Engineer: The target is a hydrogenase expression/formation C-terminal domain-containing protein from Sporomusaceae.

Target sequence: MAETDQTALAPLAKAVLEEVRQAYAALEEHGRGHTLFLDKLPLTPEERQTILDFLGQGEVSIKIEDALEPAQWRETAFSGIWHGVYCNLQDTPVLETIEIAWYPELAAAQREDVAKDGQRLNTWLNEQGSPT

Starting minibinder: SSRERFREEAKELIEERVAKGASYREILRGYVKVYAKYSSTSNISDVFEKLRKILFEDGFFPSLLQ

Backbone model:
Amino acid sequence: MAETDQTALAPLAKAVLEEVRQAYAALEEHGRGHTLFLDKLPLTPEERQTILDFLGQGEVSIKIEDALEPAQWRETAFSGIWHGVYCNLQDTPVLETIEIAWYPELAAAQREDVAKDGQRLNTWLNEQGSPT
Amino acid sequence: SSRERFREEAKELIEERVAKGASYREILRGYVKVYAKYSSTSNISDVFEKLRKILFEDGFFPSLLQ
């Protein structure tokens, strides 16, 4: 008698991956992103790991290097599906995400920060050439 | 009540970070964590839209470099 396939997906893990599949299709068709907050799902550690193992790991890693609130994303083996981890000061995950997007939007430069830093860059450069 | 608690917590976080001169990315990153306490899914762009409404309603705008 053959044993039950132990690689079969648990029902909740399958449901999560089905939501990922639907969001992935919507990204391609409409450019609309989607984010699952894994911490809000009643996943056992095994179910969580099964989802992450299924998605795999890709070529791109992005980190926000911040001593106070580090965050990071690793692209899964599927382009545009990102595994996000937001940490506290003790480097302990406090929010874990699956983000379906062209890139993790929080990792992108923000317009307001660019404007501020652009002014700062201009000031520094003008001061380097100022007459005495 | 839950909606009110979210708005209060979000406002407190924003006020604290604005007062400390945090970057907009730092404000957004904190806001996402607060938002995630009250929701299980979203489009991140939708989360950012809600943040902008709070900032506009309460008059908090990230400043340019002083």

Analyst: Every structure and every effect on binding here is computed by a prediction model, not measured.

Engineer: The first round changes binder isoleucine 44 to leucine, in helix 3, where it rests against target Thr35 and Glu105. What happens?

Analyst: Leucine comes out ahead in the prediction and becomes part of the running best. It keeps Thr35 and leaves Glu105, while binder Arg52 and Phe56 settle against target Glu112. Moving the side chain's branch away from the backbone may help the helix seat itself.

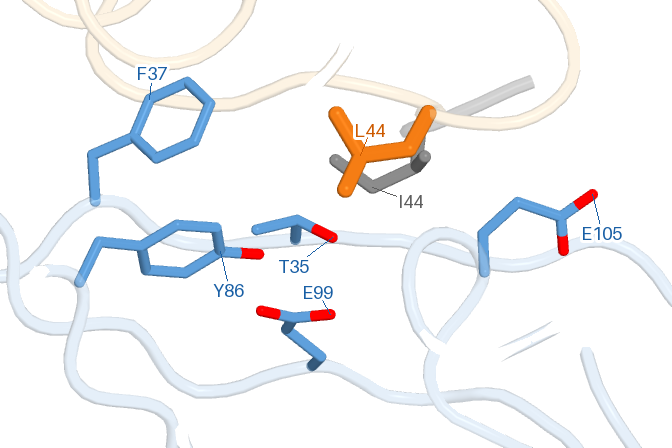
Isoleucine 44 to leucine, with the old side chain gray, the new one orange, and target residues including Thr35 and Glu105 blue. These views use one predicted model apiece and draw its polar contacts as dashes; a bond that most other predictions lack is treated as absent in the text.

Engineer: What about phenylalanine 48 to arginine? That helix 3 ring lies against target Glu105 and Leu106.

Analyst: It ranks about level, so phenylalanine stays. Arginine forms a salt bridge with Glu105 but gives up the ring's packing, perhaps an even trade.

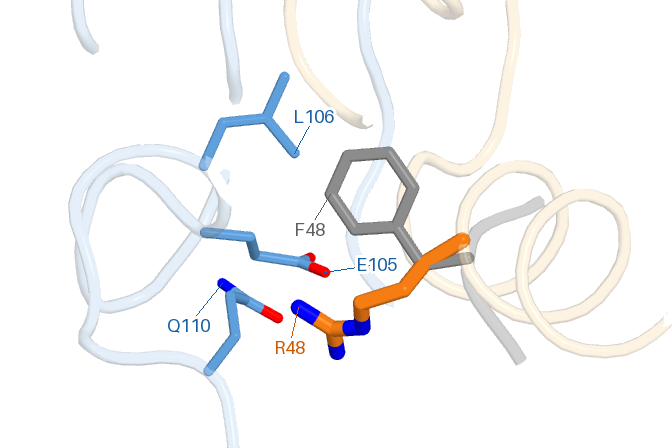
Phenylalanine 48 to arginine, with target Glu105, Leu106 and Gln110.

Engineer: Binder Ser42, in a loop, shares a backbone hydrogen bond with target Thr35 and touches target Phe37. How does serine 42 to arginine fare?

Analyst: The calculation disfavors it, and it is dropped. Arginine reaches target Glu19 and Leu41, but its backbone now pairs with Phe37, which binder Ser40 releases. That shift along the target strand probably costs more than the salt bridge to Glu19 returns.

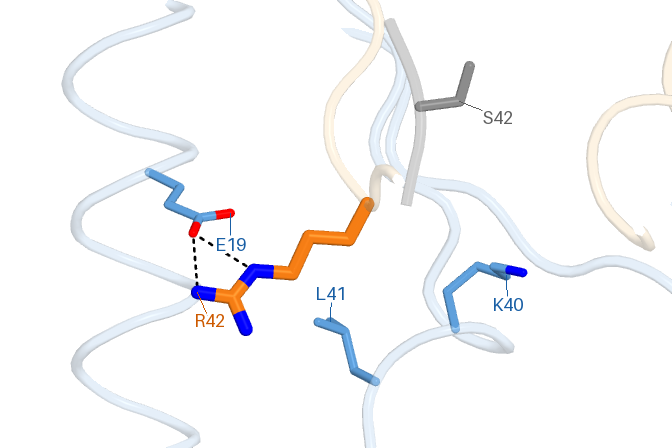
Serine 42 to arginine near target Glu19, Lys40 and Leu41, with the old binder overlaid on the new pose.

Engineer: And phenylalanine 56 to lysine, where helix 3 meets target Glu112?

Analyst: The ranking hardly moves, and the running best stands. Despite the opposite charge nearby, lysine finds no lasting partner, suggesting that the ring's contact adds little.

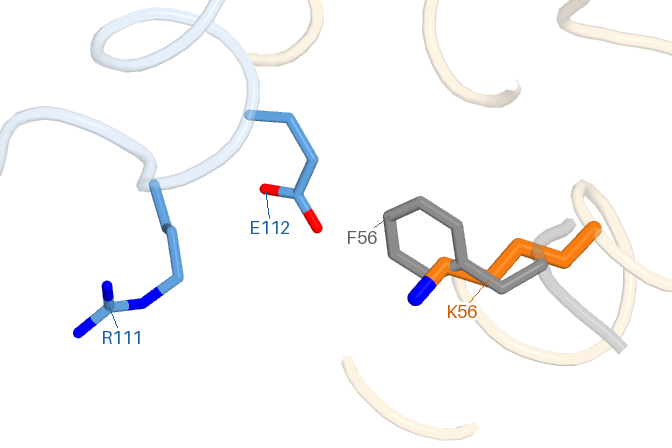
Phenylalanine 56 to lysine, with target Arg111 and Glu112.

Engineer: Back in the loop beside target Thr35 and Phe37, what does serine 42 to alanine do?

Analyst: The modelled interface improves, and alanine is carried forward. It has the same backbone bond and packing as serine, so the contacts don't explain the gain. A small nonpolar group may suit Phe37 without displacing the loop as arginine does.

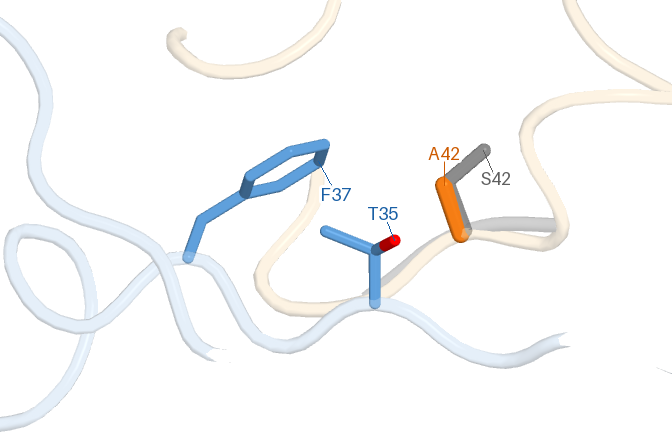
Serine 42 to alanine, with target Thr35 and Phe37.

Engineer: Next is leucine 64 to tyrosine, in the binder's tail, which only grazes target Lys116.

Analyst: The prediction is much the same, so leucine remains. Tyrosine makes no consistent target contact, and the position is probably too peripheral to matter much.

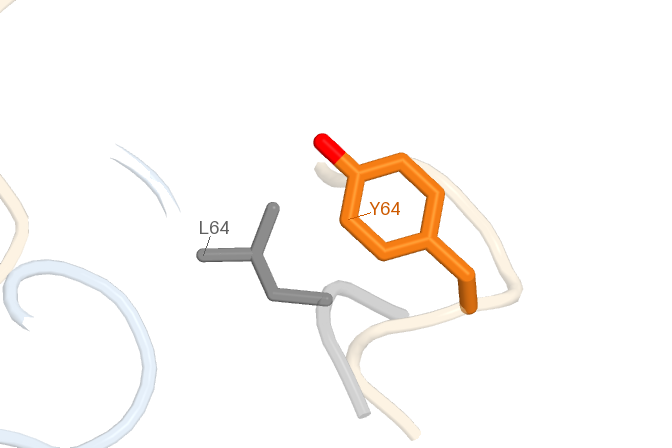
Leucine 64 to tyrosine, with the old binder overlaid on the new pose and no target residue near enough to draw.

Engineer: Binder Leu44 sits against target Thr35. What comes of leucine 44 to arginine?

Analyst: It ranks lower and is set aside. Arginine bonds to Thr35 backbone to backbone, but the packing goes, as does binder Ser40's bond to target Phe37. Of the three residues seen here, leucine seems to offer the nonpolar shape that best seats the loop and helix.

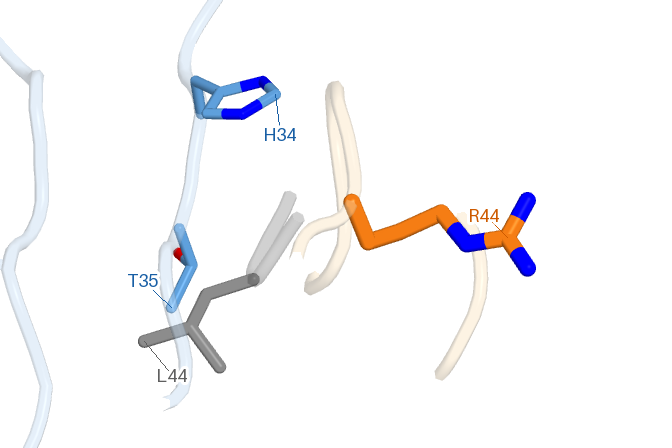
Leucine 44 to arginine near target His34 and Thr35, with the old binder overlaid on the new pose.

Engineer: In helix 2, binder Arg25 hydrogen bonds to the backbone of target Leu106, Ala107 and Ala108, and its own backbone bonds to target Asp113. What about arginine 25 to valine?

Analyst: Valine comes out behind in the prediction, so arginine stays. It keeps the Asp113 bond and touches target Gln110, but its side chain cannot donate hydrogen bonds. The likely loss is arginine's hold on the carbonyls at the end of a target helix.

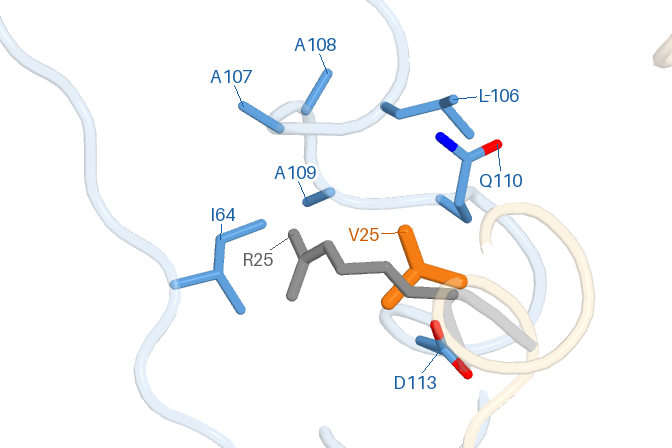
Arginine 25 to valine, with target Leu106, Ala107, Ala108, Gln110 and Asp113.

Engineer: How about arginine 17 to asparagine, in helix 1, where the arginine has a salt bridge with target Glu69?

Analyst: The two rank alike, and the edit is not kept. Asparagine has no stable contact with the target, so that bridge appears dispensable.

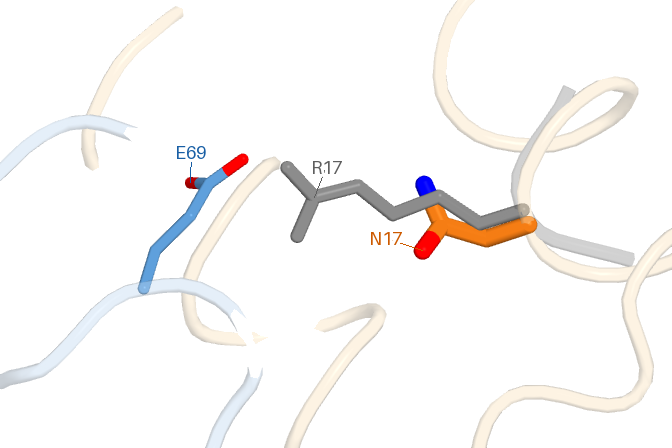
Arginine 17 to asparagine, with target Glu69.

Engineer: Binder Asp46, in helix 3, pairs with target Arg32. What does aspartate 46 to glutamate give?

Analyst: Roughly a tie, leaving the running best as it is. Glutamate makes the same salt bridge, which apparently tolerates either length of acid.

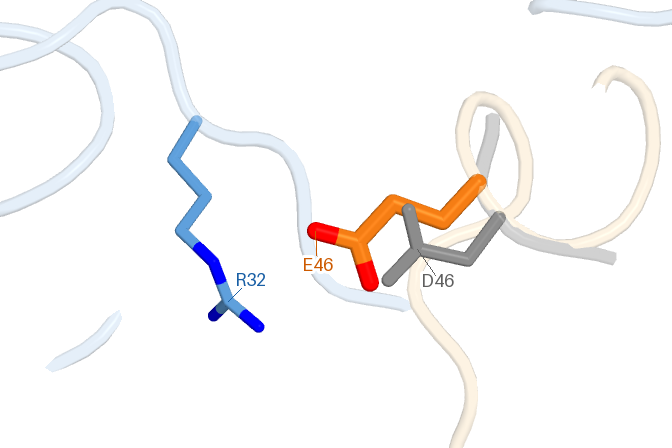
Aspartate 46 to glutamate, with target Arg32.

Engineer: This round takes alanine 36 to tyrosine, where helix 2 meets target Phe37 and Leu95.

Analyst: The modelled interface deteriorates sharply, and the edit is discarded. Tyrosine keeps both neighbors and adds target Asp39 and Lys40, but Phe37's backbone partner switches from binder Ser40 to Ala42. The ring probably needs more room than exists and pushes the loop out of register.

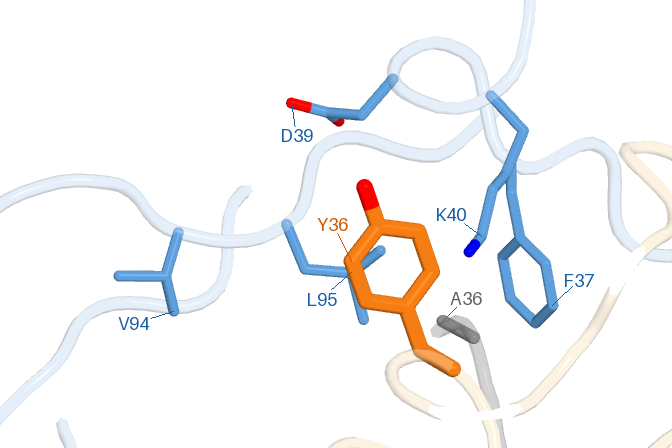
Alanine 36 to tyrosine, with target Phe37, Asp39, Lys40 and Leu95.

Engineer: And alanine 36 to phenylalanine, against the same target Phe37 and Leu95?

Analyst: It ranks far below the running best, so alanine stays. The ring also reaches target Thr35 and Tyr86, while binder Arg25 loses its bonds to the target backbone. Both aromatics disturb contacts elsewhere, which points to bulk as the problem more than tyrosine's hydroxyl.

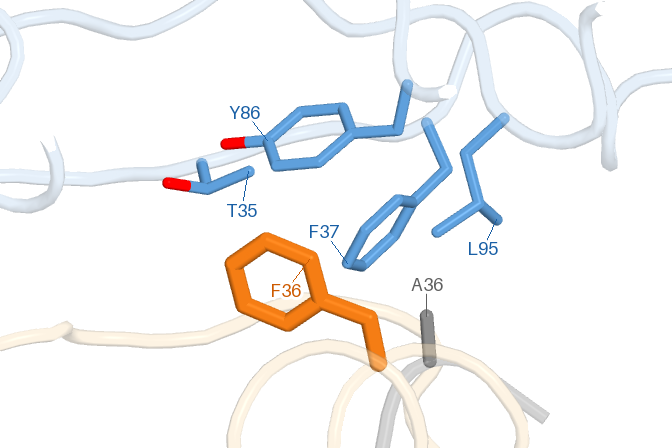
Alanine 36 to phenylalanine, with target Thr35, Phe37, Tyr86 and Leu95.

Engineer: Early in helix 2, binder Tyr24 lies against target Gln110 and Glu112, with its backbone bonded to target Asp113. What follows from tyrosine 24 to methionine?

Analyst: Methionine is favored by the calculation and joins the running best. Its own contacts match tyrosine's, while binder Val32 gains target Phe37 and binder Arg52 gains a hydrogen bond to Gln110. A slimmer, flexible side chain may let the surrounding surfaces fit more closely.

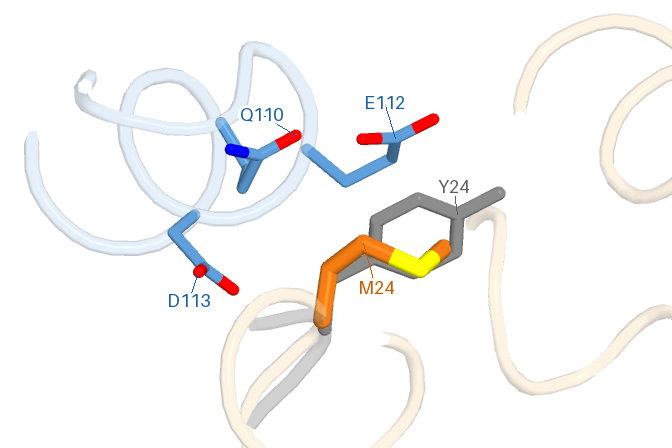
Tyrosine 24 to methionine, with target Gln110, Glu112 and Asp113.

Engineer: What about arginine 29 to isoleucine, in helix 2? On the target, the arginine touches Ile64 and Leu106, forms a salt bridge with Asp66 and bonds to Glu69's backbone.

Analyst: There is little to separate them, and arginine is retained. Isoleucine rests against target Glu69, Tyr86 and Leu106, so packing may make up for the lost polar bonds.

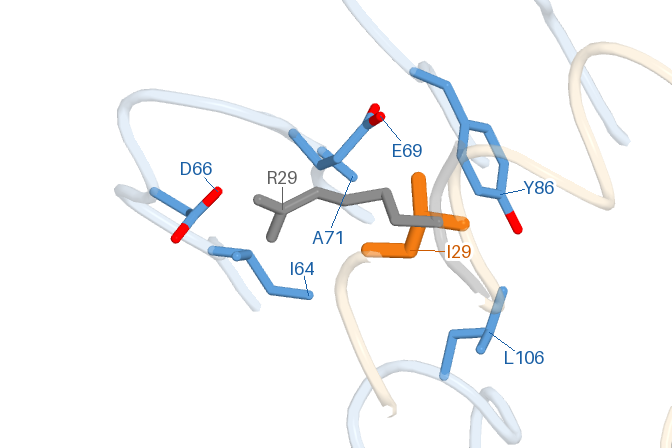
Arginine 29 to isoleucine, with target Ile64, Asp66, Glu69, Tyr86 and Leu106.

Engineer: Binder Ala22, in a loop, has no regular target partner. How does alanine 22 to arginine do?

Analyst: The calculation shows no real preference, so alanine remains. Arginine merely brushes target Leu68, probably too lightly to count.

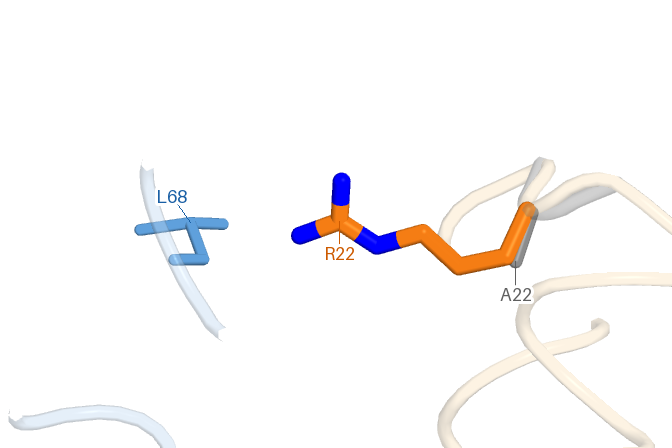
Alanine 22 to arginine, with target Leu68.

Engineer: And serine 40 to threonine, where the binder loop pairs with the backbone of target Phe37?

Analyst: It comes out about even and is not adopted. Threonine preserves that bond and adds contact with target Lys40 and Leu41, suggesting that the backbone pairing matters more than the extra methyl group.

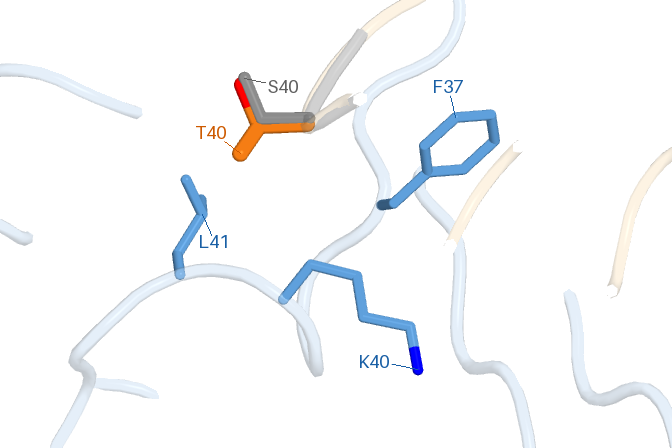
Serine 40 to threonine, with target Phe37, Lys40 and Leu41.

Engineer: Which design is best overall?

Analyst: The one combining isoleucine 44 to leucine, serine 42 to alanine and tyrosine 24 to methionine. It ranks far higher than the start, and its interface is predicted with confidence.

Final sequence: SSRERFREEAKELIEERVAKGASMREILRGYVKVYAKYSSTANLSDVFEKLRKILFEDGFFPSLLQ

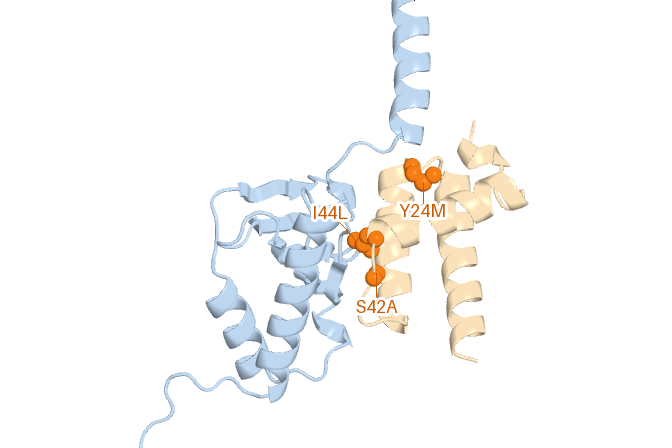
The final complex, with the target pale blue, the binder pale orange, and the changed side chains Met24, Ala42 and Leu44 as orange spheres.

Engineer: What does this target want from a binder?

Analyst: The predictions favor an interface carried by helix 2, the following loop and the start of helix 3. In helix 2, they prefer flexible methionine at 24, arginine at 25 to bond with the target backbone from Leu106 to Ala108, and small alanine at 36 against target Phe37 and Leu95. Binder Leu28, Val32, Lys33 and Tyr35 also line the modelled interface, though no edit tests them.

In the loop, the favored designs pair the backbones of binder residues 40 and 42 with target Phe37 and Thr35 respectively. Serine or threonine serves at 40, alanine is preferred at 42, and nonpolar leucine is preferred just beyond at 44. The edits at 17, 22, 29, 46, 48, 56 and 64 make little predicted difference.

The calculation argues against aromatic rings at 36, arginine at 42 or 44, and valine at 25. Each adds new contacts, yet each ranks lower and disrupts either the loop's pairing or the bonds from position 25 to the target backbone.